# Editing a minibinder against a bacterial CarD-like/TRCF domain

The target, a bacterial CarD-like/TRCF RNAP-interacting domain-containing protein: MYKINDTIVYPIYGCGKIKDLHKEEVGGNLIEYYELEFPDTNISISIPVSQTDNLSVRKPMKKEDLKTALKNLWKKVKLDKDDAINMDVIAKEHLNTGTVEDAIKLINMIKASERTKSENNKALSFSDDYNLKIAINFVRSEVEHVLGKKASKENKLTIE

The starting design, a 63-residue minibinder: KILTAILKVTEDMQIKIRVDLDKSPGQTKKLFEFMTHLNASAVANGVPGIKEEDIEITIEESN

Structure prediction before any mutation:
């Protein structure tokens, strides 16, 4: 159960804030909603309290857990041919878990694809570039909230 | 002026997305992008047996 002014992490979109709770009668049932606000987008979202787990909404990681996860950020990985072909599916799977660990794995995989393509004078596809930016923004949002903006810069998570 | 998108996942379950167009002029594309990702996320992550085709999206404008 989240409270007003709690910070939550929403998959793909990062840190948001519980601005309000309200109840609404729908079909004779009283349904309670969280009102979420995402400051960088000026978007607010109403979601049913009962669906927060199904939507993979979570609390921010503890500092030490986040620091541990960041040790894997930017690691060079080997990308096999099947992963390169199926990157859109892999990106969907890794982004929708809502975890920093899976977002970092995706970042590392797309960066591996970028290095291979750069060796052949090619650029990332639009889809891969887009998913890379989403994953970086997701990790950056939580790092800035939990560890501060200086840590975000130190981990090379800034996007121009 | 506020643009509201409503994603009806079930009869009793709705997700509402609001954009204040006065604070974020020209952000209607971001609203649609957010709705698309939210819909895909709801289907993929948390509501077994709900298909993307079963989700109804309605857009309303208010002041």
């Amino acid at each position: 159960m989240y409270k007003i002014n709690d910070t939550i992490v929403y998959p793909i979109y990062g840190c948001g804030k519980i601005k309000d709770l309200h109840k609404e009668e729908v079909g004779g049932n009283l349904i309670e909603y969280y009102e979420l606000e995402f400051p960088d987008t000026n978007i607010s979202i109403s979601i049913p309290v009962s669906q927060t787990d199904n939507l993979s909404v979570r609390k921010p990681m503890k500092k030490e857990d986040l620091k541990t996860a960041l040790k894997n950020l930017w690691k060079k990985v080997k990308l096999d041919k099947d992963d390169a072909i199926n990157m859109d599916v892999i990106a969907k799977e890794h982004l929708n878990t809502g975890t920093v660990e899976d977002a970092i794995k995706l970042i590392n995989m797309i960066k591996a694809s970028e290095r291979t393509k750069s060796e052949n004078n090619k650029a990332l596809s639009f889809s891969d570039d887009y998913n890379l930016k989403i994953a970086i923004n997701f990790v950056r949002s939580e790092v800035e909230h939990v560890l501060g903006k200086k840590a975000s810069k130190e981990n090379k998570l800034t996007i121009e | 002026k506020i643009l509201t998108a409503i994603l009806k996942v079930t009869e009793d379950m709705q997700i509402k997305i609001r954009v204040d167009l006065d604070k974020s002029p020209g952000q209607t594309k971001k609203l649609f992008e957010f709705m698309t990702h939210l819909n895909a996320s709801a289907v993929a992550n948390g509501v077994p047996g709900i298909k993307e085709e079963d989700i109804e999206i309605t857009i309303e404008e208010s002041n």

The target site combines strand residues, including Y10, Y13, F38 and the stretch from I43 to P48, with helical residues such as Q51, N54 and L55 and loop residues such as N42 and S56. All structures and outcomes here are computed predictions, not measurements. The starting design, which has no reliable bound pose, serves as the current lead until a variant outperforms it.

## 1. S41T

In the S41T variant, the binder's predicted hold on the target is essentially unchanged. The edit adds a methyl group in the binder's helix, but neither version docks convincingly, so no contacts can be compared.

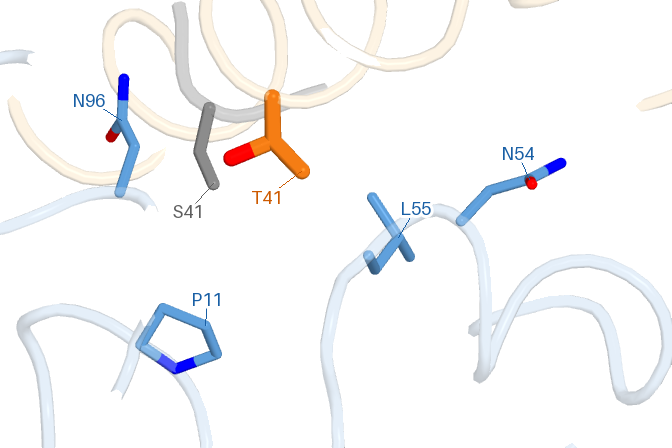
S41T near target P11, N54, L55 and N96, with the old side chain gray, the new one orange and target residues blue. These views use one predicted model apiece and draw its polar contacts as dashes; the text counts only contacts that most of the models share.

## 2. M13F

In terms of predicted binding, M13F is neither a gain nor a loss. An aromatic ring replaces a flexible side chain on the binder's second strand, and the pose remains uncertain.

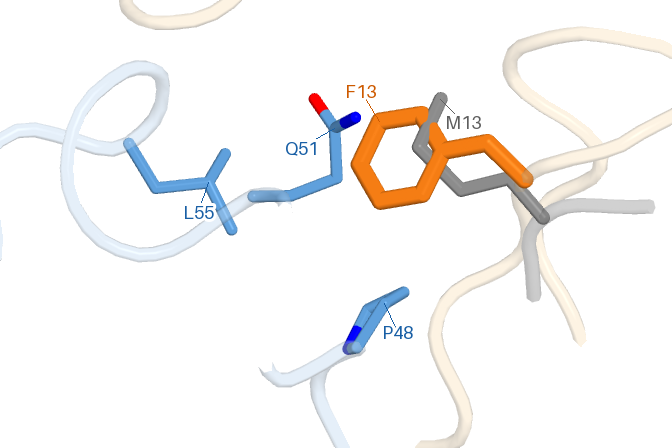
M13F with target P48, Q51 and L55.

## 3. K16M

K16M is predicted to bind on a par with the current lead. Where the lysine had no dependable placement, M16 on the second strand lies against target E24 and S46 and pairs its backbone with that of S46. These contacts bring no clear advantage, and the edit is set aside.

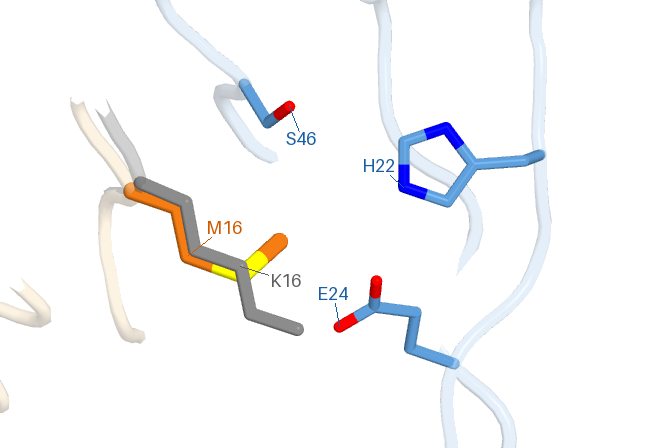
K16M with target H22, E24 and S46.

## 4. M13W and Q14M

In models of the complex, the M13W/Q14M variant binds about as favorably as the current lead. Both second-strand positions acquire defined contacts: W13 rests on target P48 and Q51, while M14 meets V26 and hydrogen-bonds through its backbone to Y33. The starting design nevertheless stays in place.

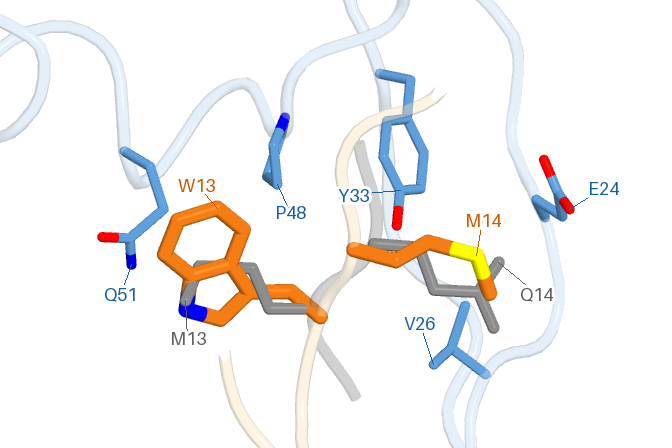
M13W and Q14M with target E24, V26, Y33, P48 and Q51.

## 5. V9L and A42L

Following V9L and A42L, the complex shows greatly improved predicted binding. Where there was no settled pose, L9 on the binder's first strand now contacts target Q51, and L42 in its helix sits against N54 and L55. The longer nonpolar side chains plausibly reach a surface that valine and alanine cannot, although their separate contributions are unknown. This variant becomes the current lead.

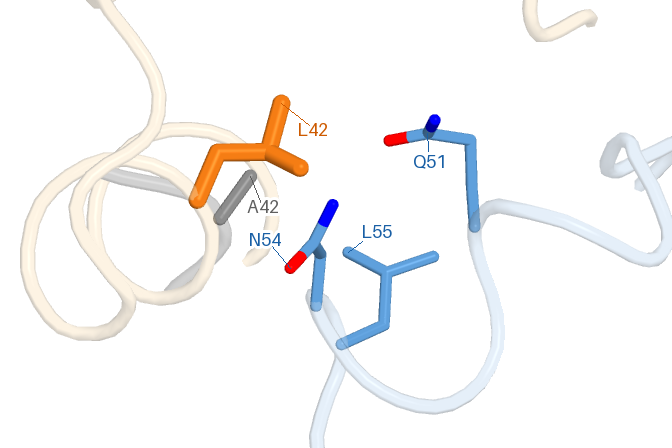
A42L with target Q51, N54 and L55.

## 6. D20T

The predicted effect of D20T on binding is strongly negative. D20, on the second strand, only grazes target N42, whereas T20 forms a backbone-to-backbone hydrogen bond with it. However, binder V19 loses target I43, and binder D12 loses V26. The new bond may come at the cost of packing along the strand, and aspartate is retained.

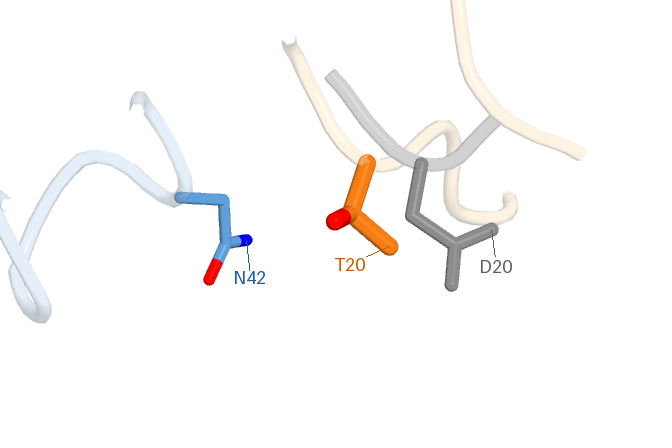
D20T with target N42.

## 7. F34H

In the F34H variant, the modelled hold on the target is much weaker. From the binder's helix, F34 contacts target Y10, Y13, F38, I43 and I45. Histidine keeps the tyrosines, adds I12 and hydrogen-bonds to Y13, but abandons F38 and both isoleucines. Binder I15 also shifts from target I45 to L55. A smaller, polar ring appears ill suited to this hydrophobic patch, even with new hydrogen bonds from binder S24.

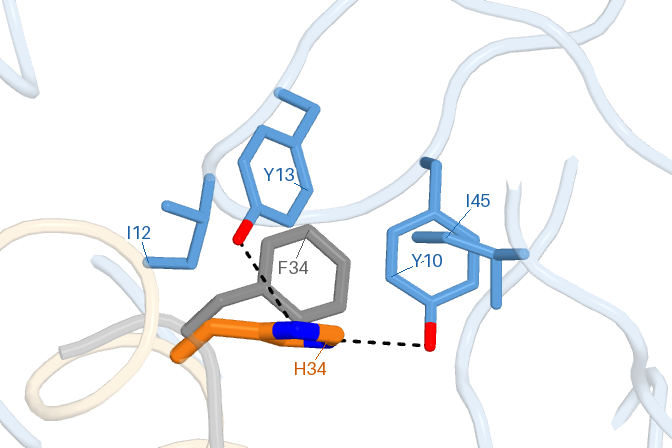
F34H with target Y10, I12, Y13 and I45, the old binder overlaid on the new pose.

## 8. K30Y and H37N

For predicted binding, K30Y with H37N is a step backward from the current lead. Both edits lie in the helix. K30 brushes target T41 and I43, and Y30 brushes only I43. H37 rests against target I12 and Y13, while N37 keeps I12 but trades packing on Y13 for a hydrogen bond. Binder V19 also leaves target I43. Reduced packing may outweigh the added bonds, though this pair alone cannot show which edit is responsible.

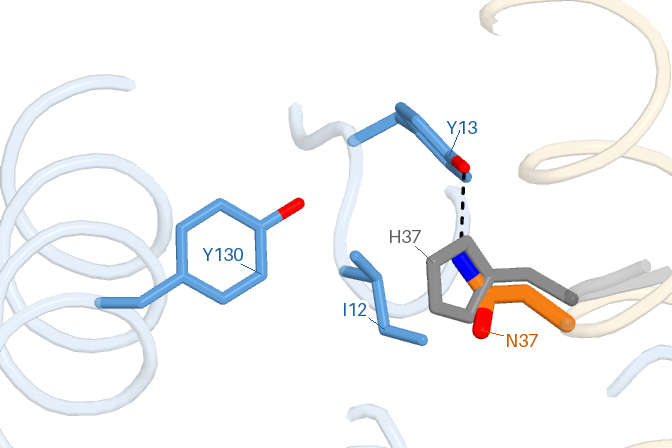
H37N with target I12, Y13 and Y130.

## 9. L9P and F34T

The L9P/F34T variant is expected to bind far more loosely than the current lead. Proline, which lacks a backbone NH and fits strands poorly, gives up the contact L9 makes with target Q51. T34 retains only Y13 from the patch that phenylalanine covers. A new salt bridge between binder K16 and target E24 does not compensate. Either edit could be costly, and the loss at position 34 echoes F34H.

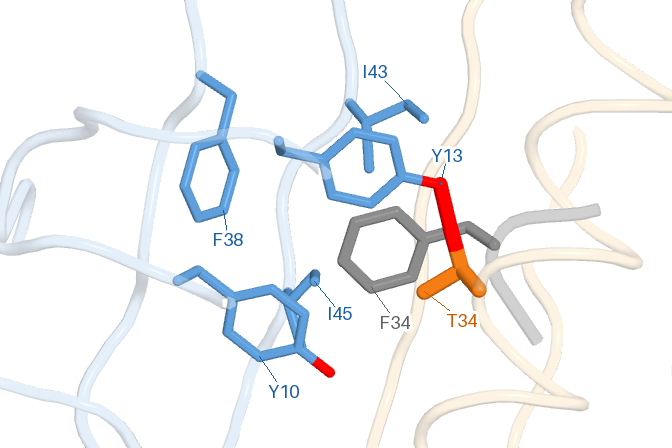
F34T with target Y10, Y13, F38, I43 and I45.

## 10. K30Y

In the modelled complex, K30Y alone binds much less favorably than the current lead. Position 30 leaves target T41 and I43 and makes a backbone hydrogen bond to Y13, while binder K29 and E33 meet target Y130. The helix seems to have shifted: binder F34 loses target F38 and I43, and on the strand, I15 loses I45. Thus K30Y is harmful without H37N, although why the pair suffers less is unclear.

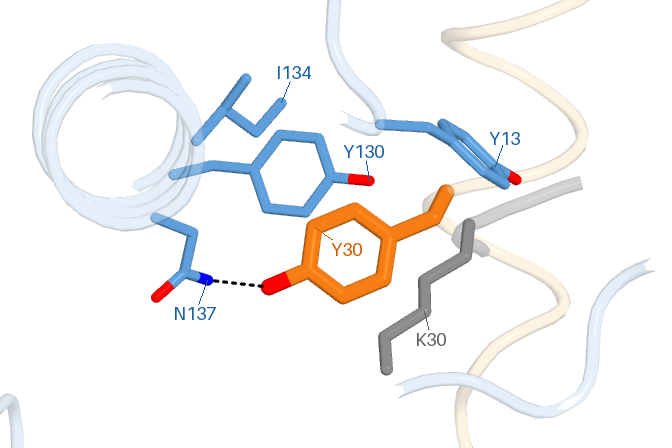
K30Y with target Y13, Y130, I134 and N137, the old binder overlaid on the new pose.

## 11. D20S and K30S

Following D20S and K30S, the complex shows impaired predicted binding. S20 stays at the fringe of target N42, as aspartate does, and S30 keeps a slight touch on I43 but none on T41. Both edits remove a charge, but such small contact changes do not explain the decline.

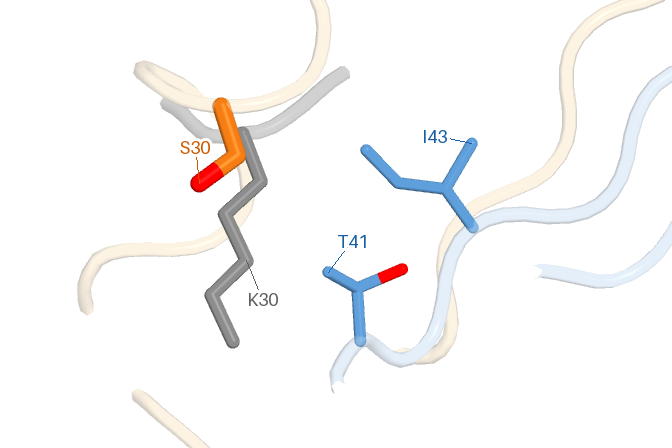
K30S with target T41 and I43.

## 12. I17T

The computed effect of I17T on binding is sharply negative. This second-strand position contacts target I45 both before and after, but threonine is shorter and brings a hydroxyl to a nonpolar surface. Binder F34 also loses target F38, suggesting that the full isoleucine side chain supports the surrounding hydrophobic cluster.

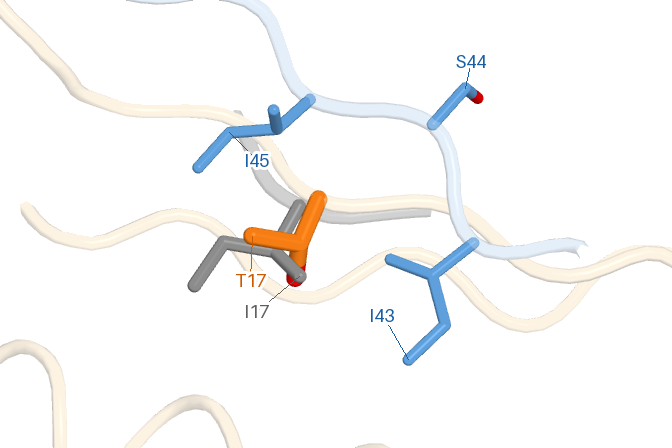
I17T with target I43, S44 and I45.

## 13. I17V and D20T

With I17V and D20T, the binder's predicted hold is much weaker. V17 still meets target I45, T20 again bonds through its backbone to N42, and binder K16 gains a salt bridge to target E24. These contacts do not account for the loss. Since D20T is very damaging alone, the cost of valine remains unresolved.

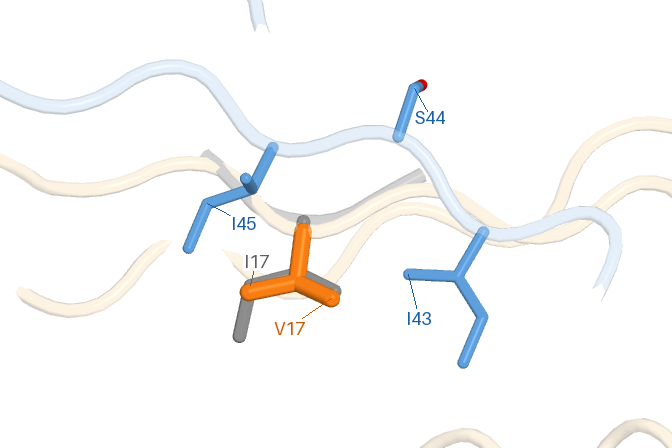
I17V with target I43, S44 and I45.

## 14. S41T

In terms of predicted binding, S41T is an improvement over the current lead. Serine and threonine both lie against target L55, and the extra methyl group probably fills that contact more snugly. The same edit makes no difference in the starting design, which suggests that it needs a helix already seated on the target. This variant becomes the current lead, with L9 and L42 retained.

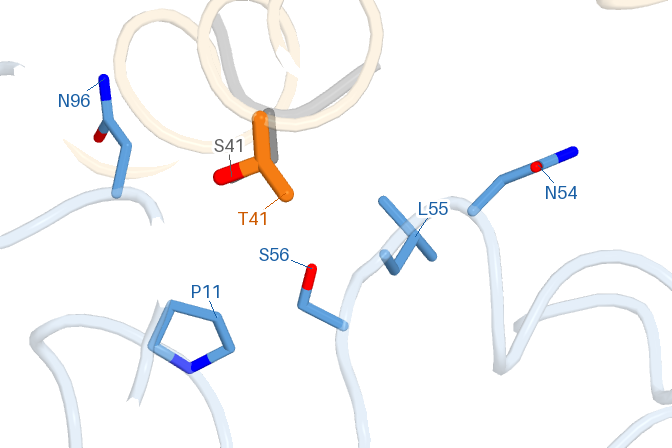
S41T with target P11, N54, L55, S56 and N96.

## 15. Q14Y

Q14Y likely leaves binding level with the current lead, according to the prediction. Tyrosine preserves this strand position's backbone hydrogen bond to target Y33, packs against E24 and Y33, and hydrogen-bonds to E24. The extra contacts yield no evident benefit, so glutamine stays.

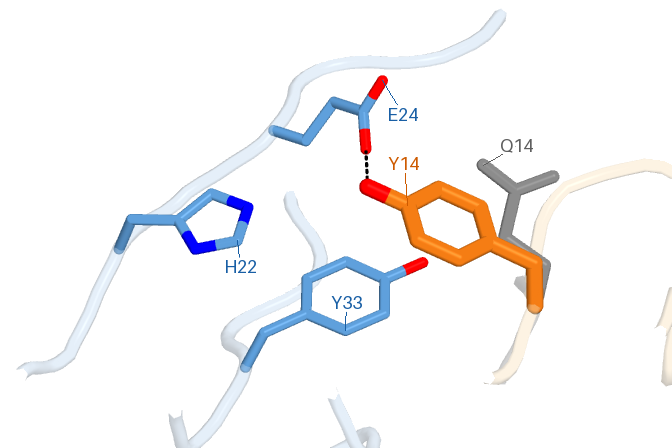
Q14Y with target H22, E24 and Y33.

## 16. N45Q

In models of the complex, N45Q binds far less favorably than the current lead. N45, in the binder's helix, rests on target N54 and hydrogen-bonds to both its backbone and S56. Glutamine, one methylene longer, loses the bond to the N54 backbone. Binder A40 and T41 gain bonds to target N96, while D12, M13 and I15 lose packing on target V26, I31 and I45, respectively. The longer amide apparently pushes the interface out of alignment.

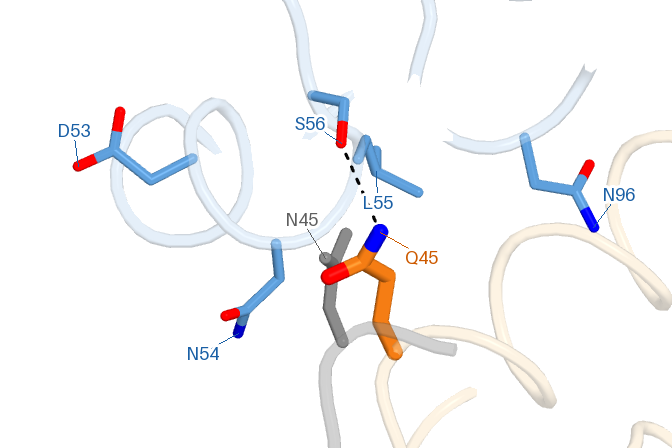
N45Q with target D53, N54, L55, S56 and N96.

## What the predictions favor

The best design is variant 14, which carries V9L, S41T and A42L. It has a confidently modelled interface and is predicted to bind far better than the starting design.

Its sequence: KILTAILKLTEDMQIKIRVDLDKSPGQTKKLFEFMTHLNATLVANGVPGIKEEDIEITIEESN

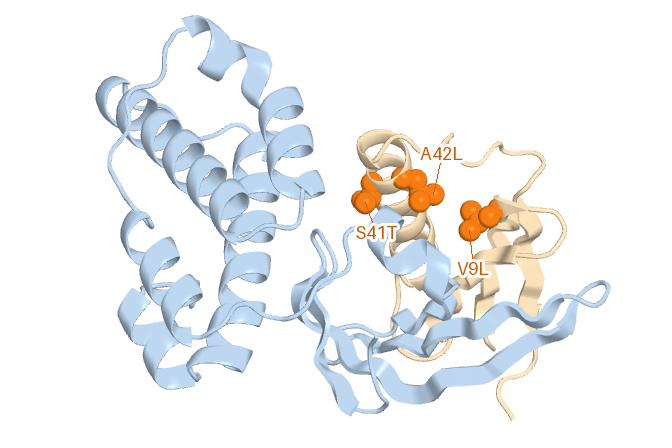
The whole final complex, with the target pale blue, the binder pale orange and side chains that differ from the start as orange spheres.

The predictions favor a binder that pairs a strand with the target's and lays a helix alongside. Binder K16 and R18 form backbone hydrogen bonds with target S46 and S44, and R18 adds a salt bridge to E35. Binder I15, I17 and V19 supply branched nonpolar side chains for target I43, I45 and I47. Position 34 is best served by phenylalanine, which spans target Y10, Y13, F38, I43 and I45, with binder H37 nearby on I12 and Y13.

At the target's helical patch, the models favor leucines at binder positions 9 and 42, tested only together, against Q51, N54 and L55. They also prefer threonine at 41 against L55, and the short amide of N45 for the N54 backbone and S56.

The changes to avoid are smaller, polar residues at 17 or 34, tyrosine at 30, threonine at 20 and a longer amide at 45. Across these variants, new hydrogen bonds and salt bridges do not make up for lost hydrophobic packing in predicted binding.